The starting design was a 123-residue nanobody whose CDR loops lay against the strands and adjoining loops of a DUF866-domain-containing protein from Teratosphaeriaceae.

Target sequence: MLAIAITAELNGVTDLQPEDTEQTPFYYTFKVQCTSCREVHPNWVSVSRFETNEQSGSRGDANFVWRCKNCKREHSANITDIPKAYPQQSPAKAKNILTLDCRGLEFVEFKADGAWKARGVESGTKFADIDLTEGEWFDYDEKAGEEVSIKDVKWEIRRA

Starting nanobody: QVQLVESGGGVVQPGRSLRLSCAASGFTFSYRVMGWYRQAPGKQRELVASISSYGSNTNYADSVKGRFTISRDNSKNTMYLQMNSLKPEDTAVYYCARGKYQGYLSLSSVKYWGQGTQVTVSS

The two are predicted to dock like this:
């Protein structure tokens, strides 16, 4: 099993998580590598918790089904749990927020495309559509009267 | 690099209309609150209108409510200001603005300004 882990400095916000519902799915964006031939696919791929894709040979469905261009073998991945929220904490520590069961492939890089959400620690202000693609985010919590931020965002793919 | 480029200004008679455009690049436009500000000669720059990341919330200065409409087209990375029933007091340089905060915009939080487009309303 593989996991996506985040480490980040949260200031004034907590419970950072993807906006990931059946109505508005989050698409987890990766670089993928075939474990058979070790080729890394040149294009980013996306995986959703809510997609069901048919595998060949009556092997059932998976969230992600991918055929390696080099070896022509069909591989799959499933997201195994709902995404976890990342809390404000000091010092910042790594936390697994998503786990995947990968068959014949590995994800070797994650890109934080898509919308994230968080809430003001004391105010409860809901922050939506958070953009983390540049590894940081800054906003203002009007209810609390203070600046808020997410900084020094690091992503890691690791064994779970 | 963030760029904001205004267009659509001009000289018009009172009661006429103009439509301003702001072409944005260098950032994820759809996630950002955006605003129009204006500055008349000898006056401080003031908010005209602001619009949320997907257009669901708008805010207007009292002096322009009912006459001006802010909008955005996220597929074109463009914000608009439709100015109807123009008055001489609307004469100003109009600026497109993006703040340092993703979801909050105030004059003090603006980080990026366009070069501005002149609107002159005179009989």
């Amino acid at each position: 099993m593989l996991a996506i882990a985040i480490t980040a400095e949260l200031n004034g916000v907590t419970d950072l998580q993807p906006e990931d519902t059946e109505q508005t799915p989050f698409y987890y964006t990766f670089k993928v590598q075939c474990t058979s031939c070790r080729e890394v696919h040149p294009n980013w791929v996306s995986v959703s918790r809510f997609e069901t894709n048919e595998q060949s040979g009556s092997r059932g469905d998976a969230n992600f089904v991918w055929r390696c261009k080099n070896c022509k073998r069909e591989h799959s991945a499933n997201i195994t749990d709902i995404p976890k929220a990342y809390p404000q904490q000091s010092p910042a520590k790594a936390k697994n927020i998503l786990t995947l069961d990968c068959r014949g492939l590995e994800f070797v890089e994650f890109k934080a495309d898509g919308a994230w959400k968080a809430r003001g620690v004391e105010s409860g202000t809901k922050f939506a559509d958070i953009d983390l693609t540049e590894g940081e985010w800054f906003d203002y919590d009007e209810k609390a009267g203070e600046e808020v931020s997410i900084k020094d965002v690091k992503w890691e793919i690791r064994r779970a | 690099q963030v760029q904001l480029v205004e267009s659509g200004g001009g000289v018009v008679q009172p009661g006429r209309s103009l439509r301003l455009s702001c072409a944005a690049s260098g950032f994820t436009f759809s996630y950002r609150v955006m605003g129009w500000y204006r500055q008349a000669p000898g006056k401080q720059r003031e908010l005209v209108a602001s619009i949320s990341s997907y257009g669901s919330n708008t805010n207007y200065a009292d002096s322009v409510k009912g006459r001006f409409t802010i909008s955005r087209d996220n597929s074109k990375n463009t914000m608009y200001l439709q100015m109807n029933s123009l008055k001489p007091e609307d004469t100003a340089v109009y600026y497109c603005a993006r703040g340092k905060y993703q979801g909050y915009l105030s004059l003090s939080s603006v980080k990026y300004w366009g070069q501005g487009t002149q609107v002159t309303v005179s009989s």

All structures and effects on binding were computed rather than measured. Numbering is sequential along each chain, not by an antibody scheme; residues cited from 113 upward are the target's, and lower ones the binder's. CDR3 supplied most of the interface, with Q102 pairing backbone to backbone with target F138 and hydrogen-bonding to W137 and the backbones of D129 and D131. CDR1 lay near D131, and CDR2 touched D129. This design was the first baseline, the running best on which each swap was made.

Y104R replaced a CDR3 tyrosine that rested on target Y140 and E142 and hydrogen-bonded through its backbone to D139. The design ranked worse. It could not be placed reliably on the target, so no contacts explained the loss.

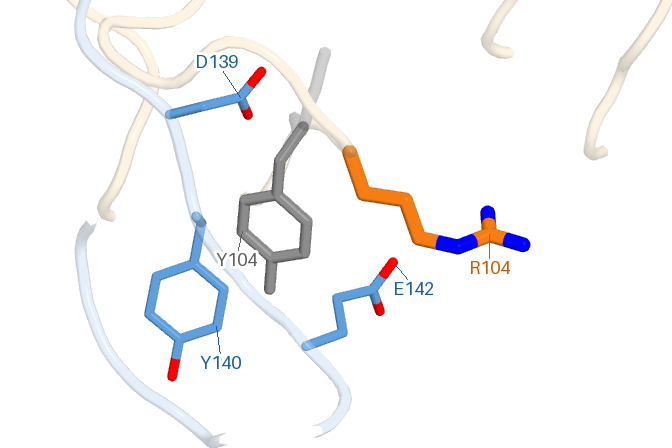
Y104R overlaid on the baseline pose, with the old side chain gray, the new one orange and target D139, Y140 and E142 blue. Only one of the repeated predictions is pictured each time, with dashes for its possible hydrogen bonds; only those that persist from model to model count as bonds in the text.

In CDR1, T28K exchanged a threonine that hydrogen-bonded to target D131. Predicted affinity stayed about level, and the baseline stood. The lysine formed a salt bridge with D131 and a hydrogen bond with T133, perhaps trading one polar contact for others of similar worth.

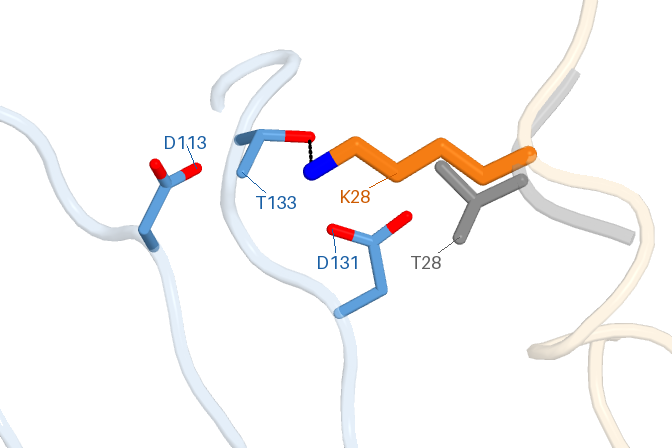
T28K beside target D113, D131 and T133.

Y101G removed a CDR3 ring that lay against target F138, D139, Y140 and E147, with a hydrogen bond to E147. The swap was predicted to destabilize the complex severely. No dependable pose emerged, probably because glycine both gave up that packing and loosened the loop.

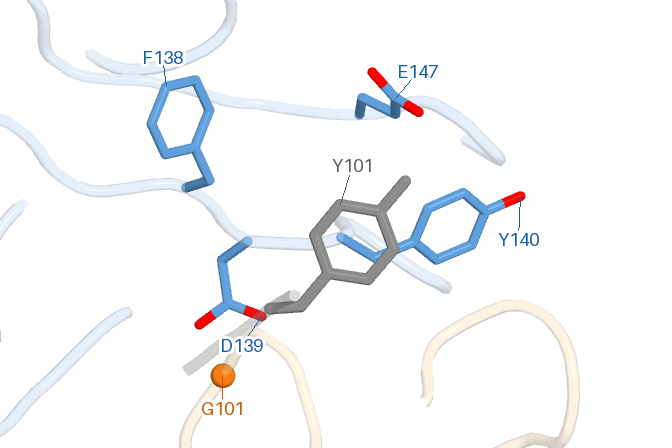
Y101G overlaid on the baseline pose, with target F138, D139, Y140 and E147.

Y31R changed a CDR1 tyrosine that touched target D129 and D131 and hydrogen-bonded to the G114 backbone. Predicted affinity rose, and this design became the baseline. Arginine kept those contacts while adding salt bridges to both aspartates and hydrogen bonds to the D129 and I130 backbones. Its positively charged guanidinium, rich in hydrogen-bond donors, apparently suited this cluster of carboxylates and carbonyls.

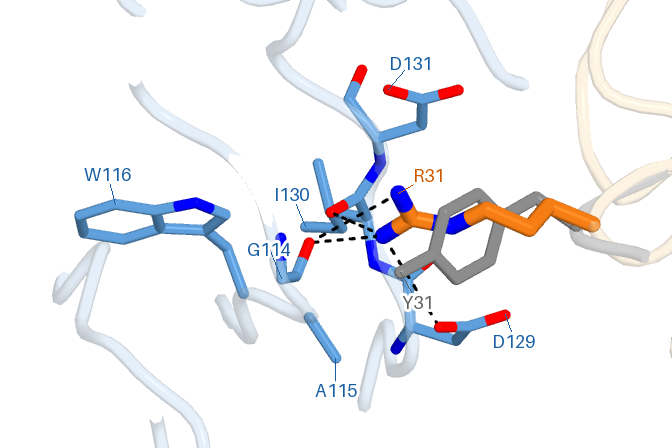
Y31R among target G114, D129, I130 and D131.

With R31 in place, Y104R again replaced the tyrosine lying on target Y140 and E142. The predicted effect was neutral, and the swap was not kept. Arginine retained the Y140 contact and paired with D139 and E142. Elsewhere, binder R32 and R98 gained salt bridges to E134, and K111 to E136, while Y101 lost touch with Y140. The cost of stripping water from these charges may have offset their attraction.

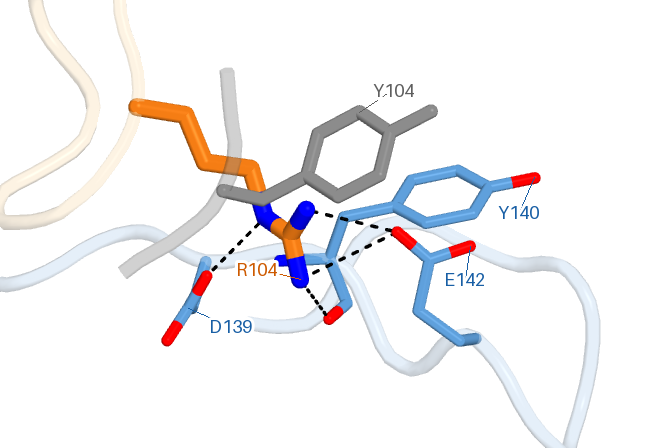
Y104R beside target D139, Y140 and E142.

R31Q+G103R altered both the arginine bridging target D129 and D131 and a CDR3 glycine whose backbone bonded to D139. The pair ranked worse than the baseline. In a shifted pose, Q31 merely touched E134, while R103 formed salt bridges with D139 and E142. The new pairings seemingly did not repay the lost R31 network, although the two swaps could not be judged separately.

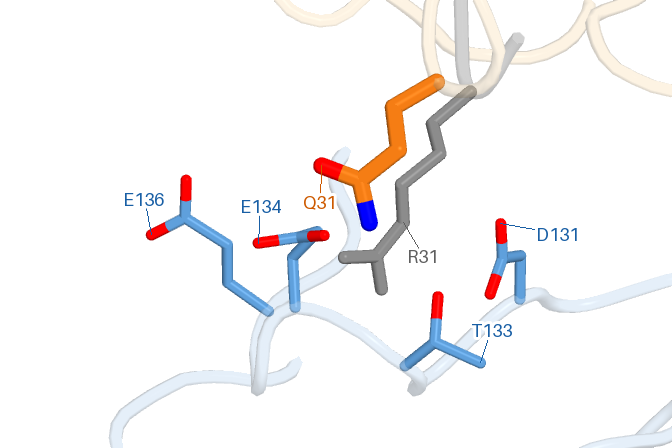
R31Q with the old binder overlaid on the new pose, near target D131, T133, E134 and E136.

R31H exchanged the same arginine, with its salt bridges and bonds to the target backbone. Predicted affinity hardly moved, so R31 stayed. Histidine hydrogen-bonded to target D131 and T133, and binder T28 and S30 gained bonds to E134 and D131, respectively, while Q102 lost those to D129 and W137. A rearranged polar network may thus have substituted for the charge.

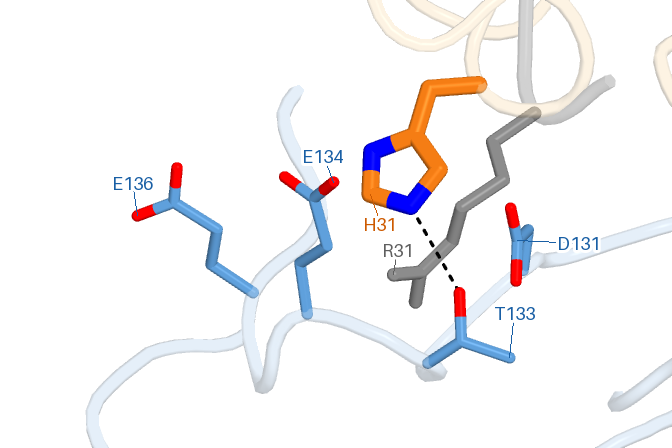
R31H with the old binder overlaid on the new pose, near target D131, T133, E134 and E136.

R31F+Y54N replaced the arginine at target D129 and D131 together with a CDR2 tyrosine that only grazed D129. The predicted effect was negative. Phenylalanine lay against G114, A115 and D129 through D131 without polar bonds, N54 found no lasting partner, and binder Y101 and Y104 came away from Y140. A nonpolar ring probably served the aspartates poorly, but Y54N may have contributed.

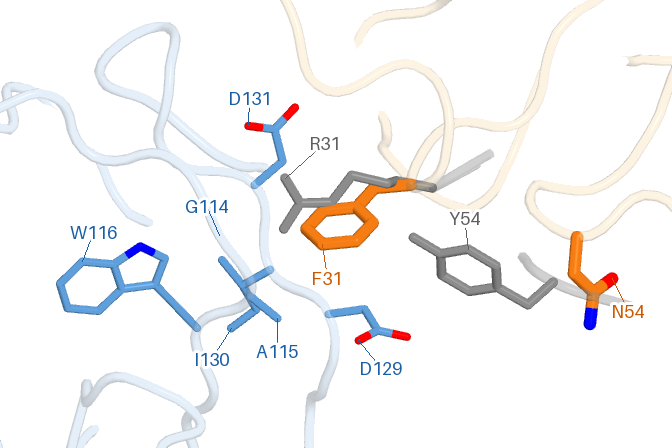
R31F+Y54N near target G114, A115, D129, I130 and D131.

G103S added a small side chain to the glycine whose backbone bonded to target D139. This was predicted to stabilize the complex, and serine entered the baseline. It kept the backbone bond and added a side-chain hydrogen bond to D139, while binder K100 settled against F138. The hydroxyl was probably small enough to engage the carboxylate without displacing the loop.

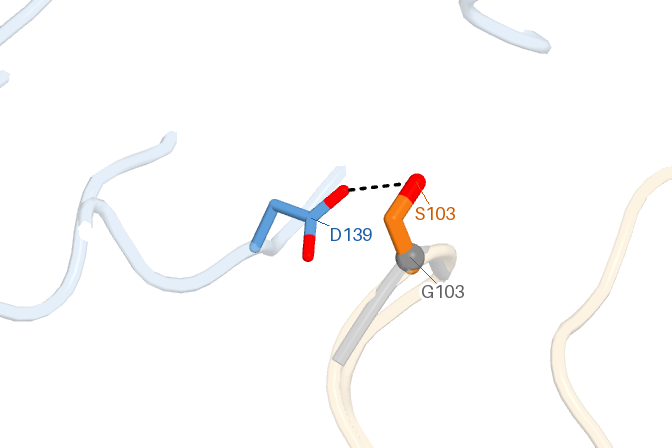
G103S beside target D139.

T28K+Y104R revisited the threonine bonded to target D131 and the tyrosine on Y140 and E142. The design ranked better, and both swaps were carried forward. K28 formed a salt bridge with D113 and lay along D131 and T133. R104 rested on Y140 and paired with E142, although binder S103 lost its backbone bond to D139. Added positive charge plausibly suited this acidic surface, but neither swap had helped alone earlier, suggesting a dependence on S103 or on each other.

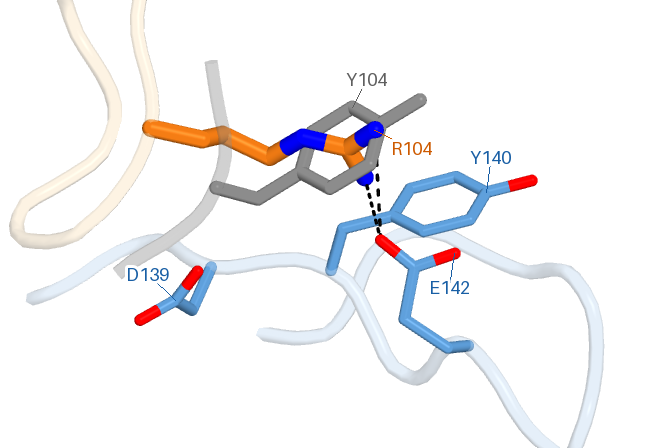
Y104R in the double swap, with target D139, Y140 and E142.

F27Y+R31Y changed a CDR1 phenylalanine that brushed target E134 and the arginine held by D129 and D131. Predicted affinity fell sharply. The binder's placement became uncertain, and although losing the arginine's bonds was a likely cost, this design could not apportion the blame.

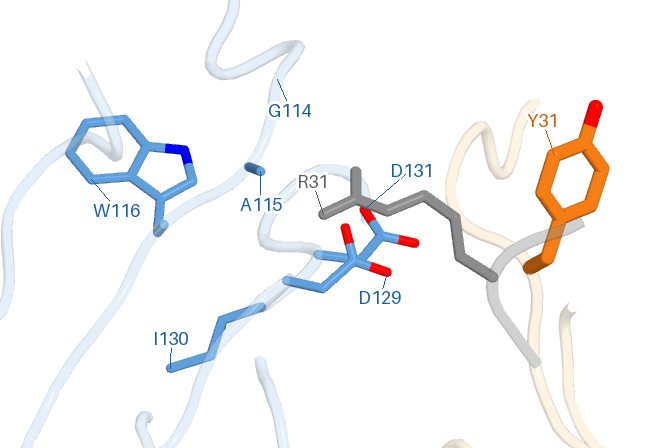
R31Y overlaid on the baseline pose, with target G114, D129, I130 and D131.

K100F replaced a CDR3 lysine that leaned on target F138 and formed a salt bridge with E147. The predicted effect was strongly negative. Phenylalanine still touched F138 but could not pair with E147, which suggested that the lysine's charge mattered more than its packing.

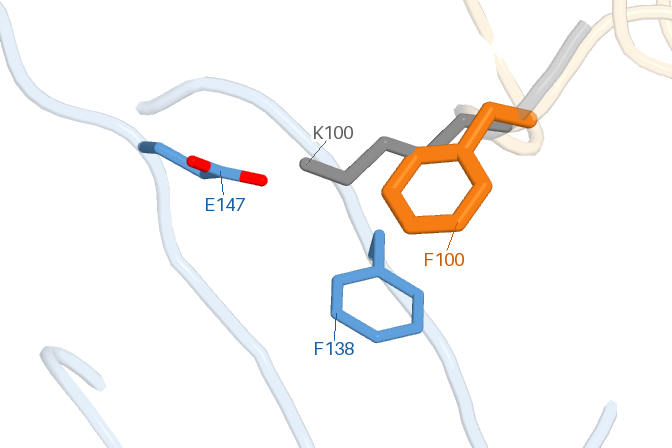
K100F beside target F138 and E147.

F27Y alone added a hydroxyl to the ring that skimmed target E134. It ranked far worse and yielded no trustworthy pose, so this swap could by itself account for the fall with F27Y+R31Y. So faint a contact did not explain the result; the phenylalanine may instead have supported the shape of CDR1 from within.

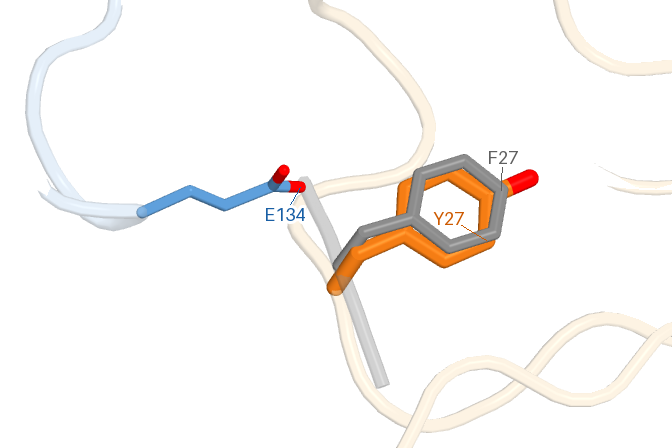
F27Y overlaid on the baseline pose, near target E134.

R104G removed the side chain that lay on target Y140 and paired with E142. Predicted affinity fell. Glycine made no persistent contact with the target, implying that the arginine's packing, its charge or both had been useful.

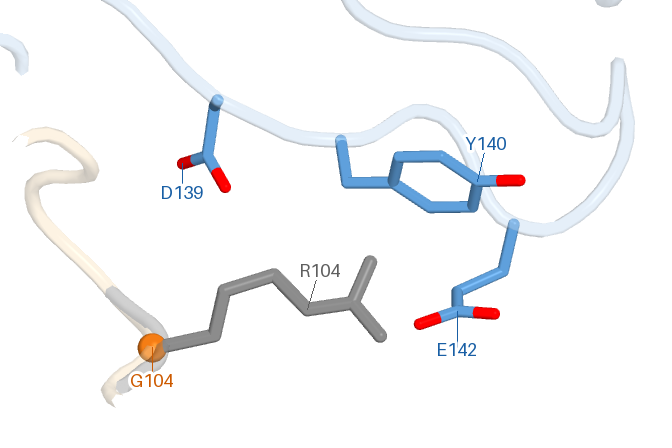
R104G beside target D139, Y140 and E142.

K28T restored threonine in place of the lysine that reached target D113, D131 and T133. The ranking was essentially unchanged, and the baseline kept K28. Threonine regained its hydrogen bond to D131, apparently an even trade, which pointed to R104 as the main contributor in T28K+Y104R.

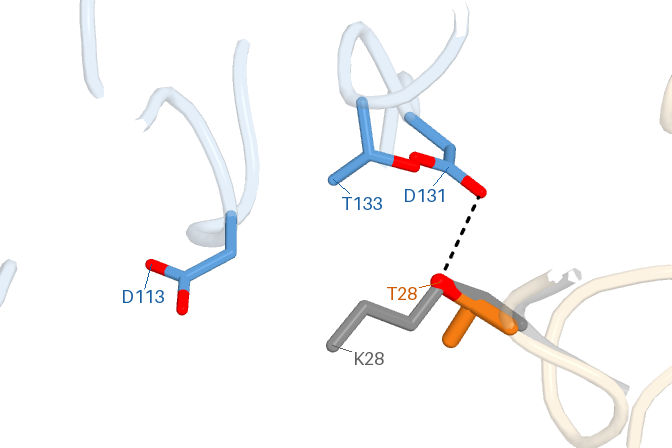
K28T beside target D113, D131 and T133.

The best design overall was T28K+Y31R+G103S+Y104R. It ranked far better than the start, although its interface was predicted with only moderate confidence.

Final nanobody: QVQLVESGGGVVQPGRSLRLSCAASGFKFSRRVMGWYRQAPGKQRELVASISSYGSNTNYADSVKGRFTISRDNSKNTMYLQMNSLKPEDTAVYYCARGKYQSRLSLSSVKYWGQGTQVTVSS

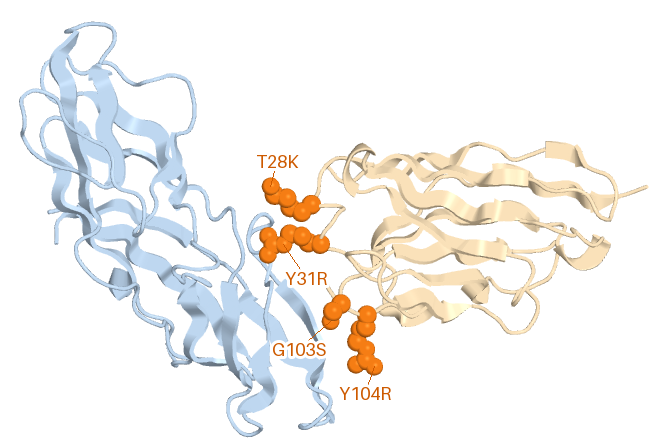
The whole final complex, with the target pale blue, the binder pale orange and the side chains that differ from the start as orange spheres.

The predictions favored a binder that met this acidic surface with well-placed positive charges and hydrogen-bond donors. In CDR3, that meant lysine at 100 for target E147, tyrosine at 101 against F138 and D139, and a small hydroxyl at 103 for D139, all around Q102, which was never varied. Arginine at 104 appeared to help only in the context of the other retained swaps. In CDR1, arginine at 31 engaged D129, D131 and the nearby backbone, with histidine a comparable alternative, while position 28 accepted lysine or threonine. Binder R32, R98 and K111, also untested, paired with E134 and E136. The predictions disfavored glycine at 101 or 104, phenylalanine at 100, tyrosine at 27, and the double swaps that gave up R31.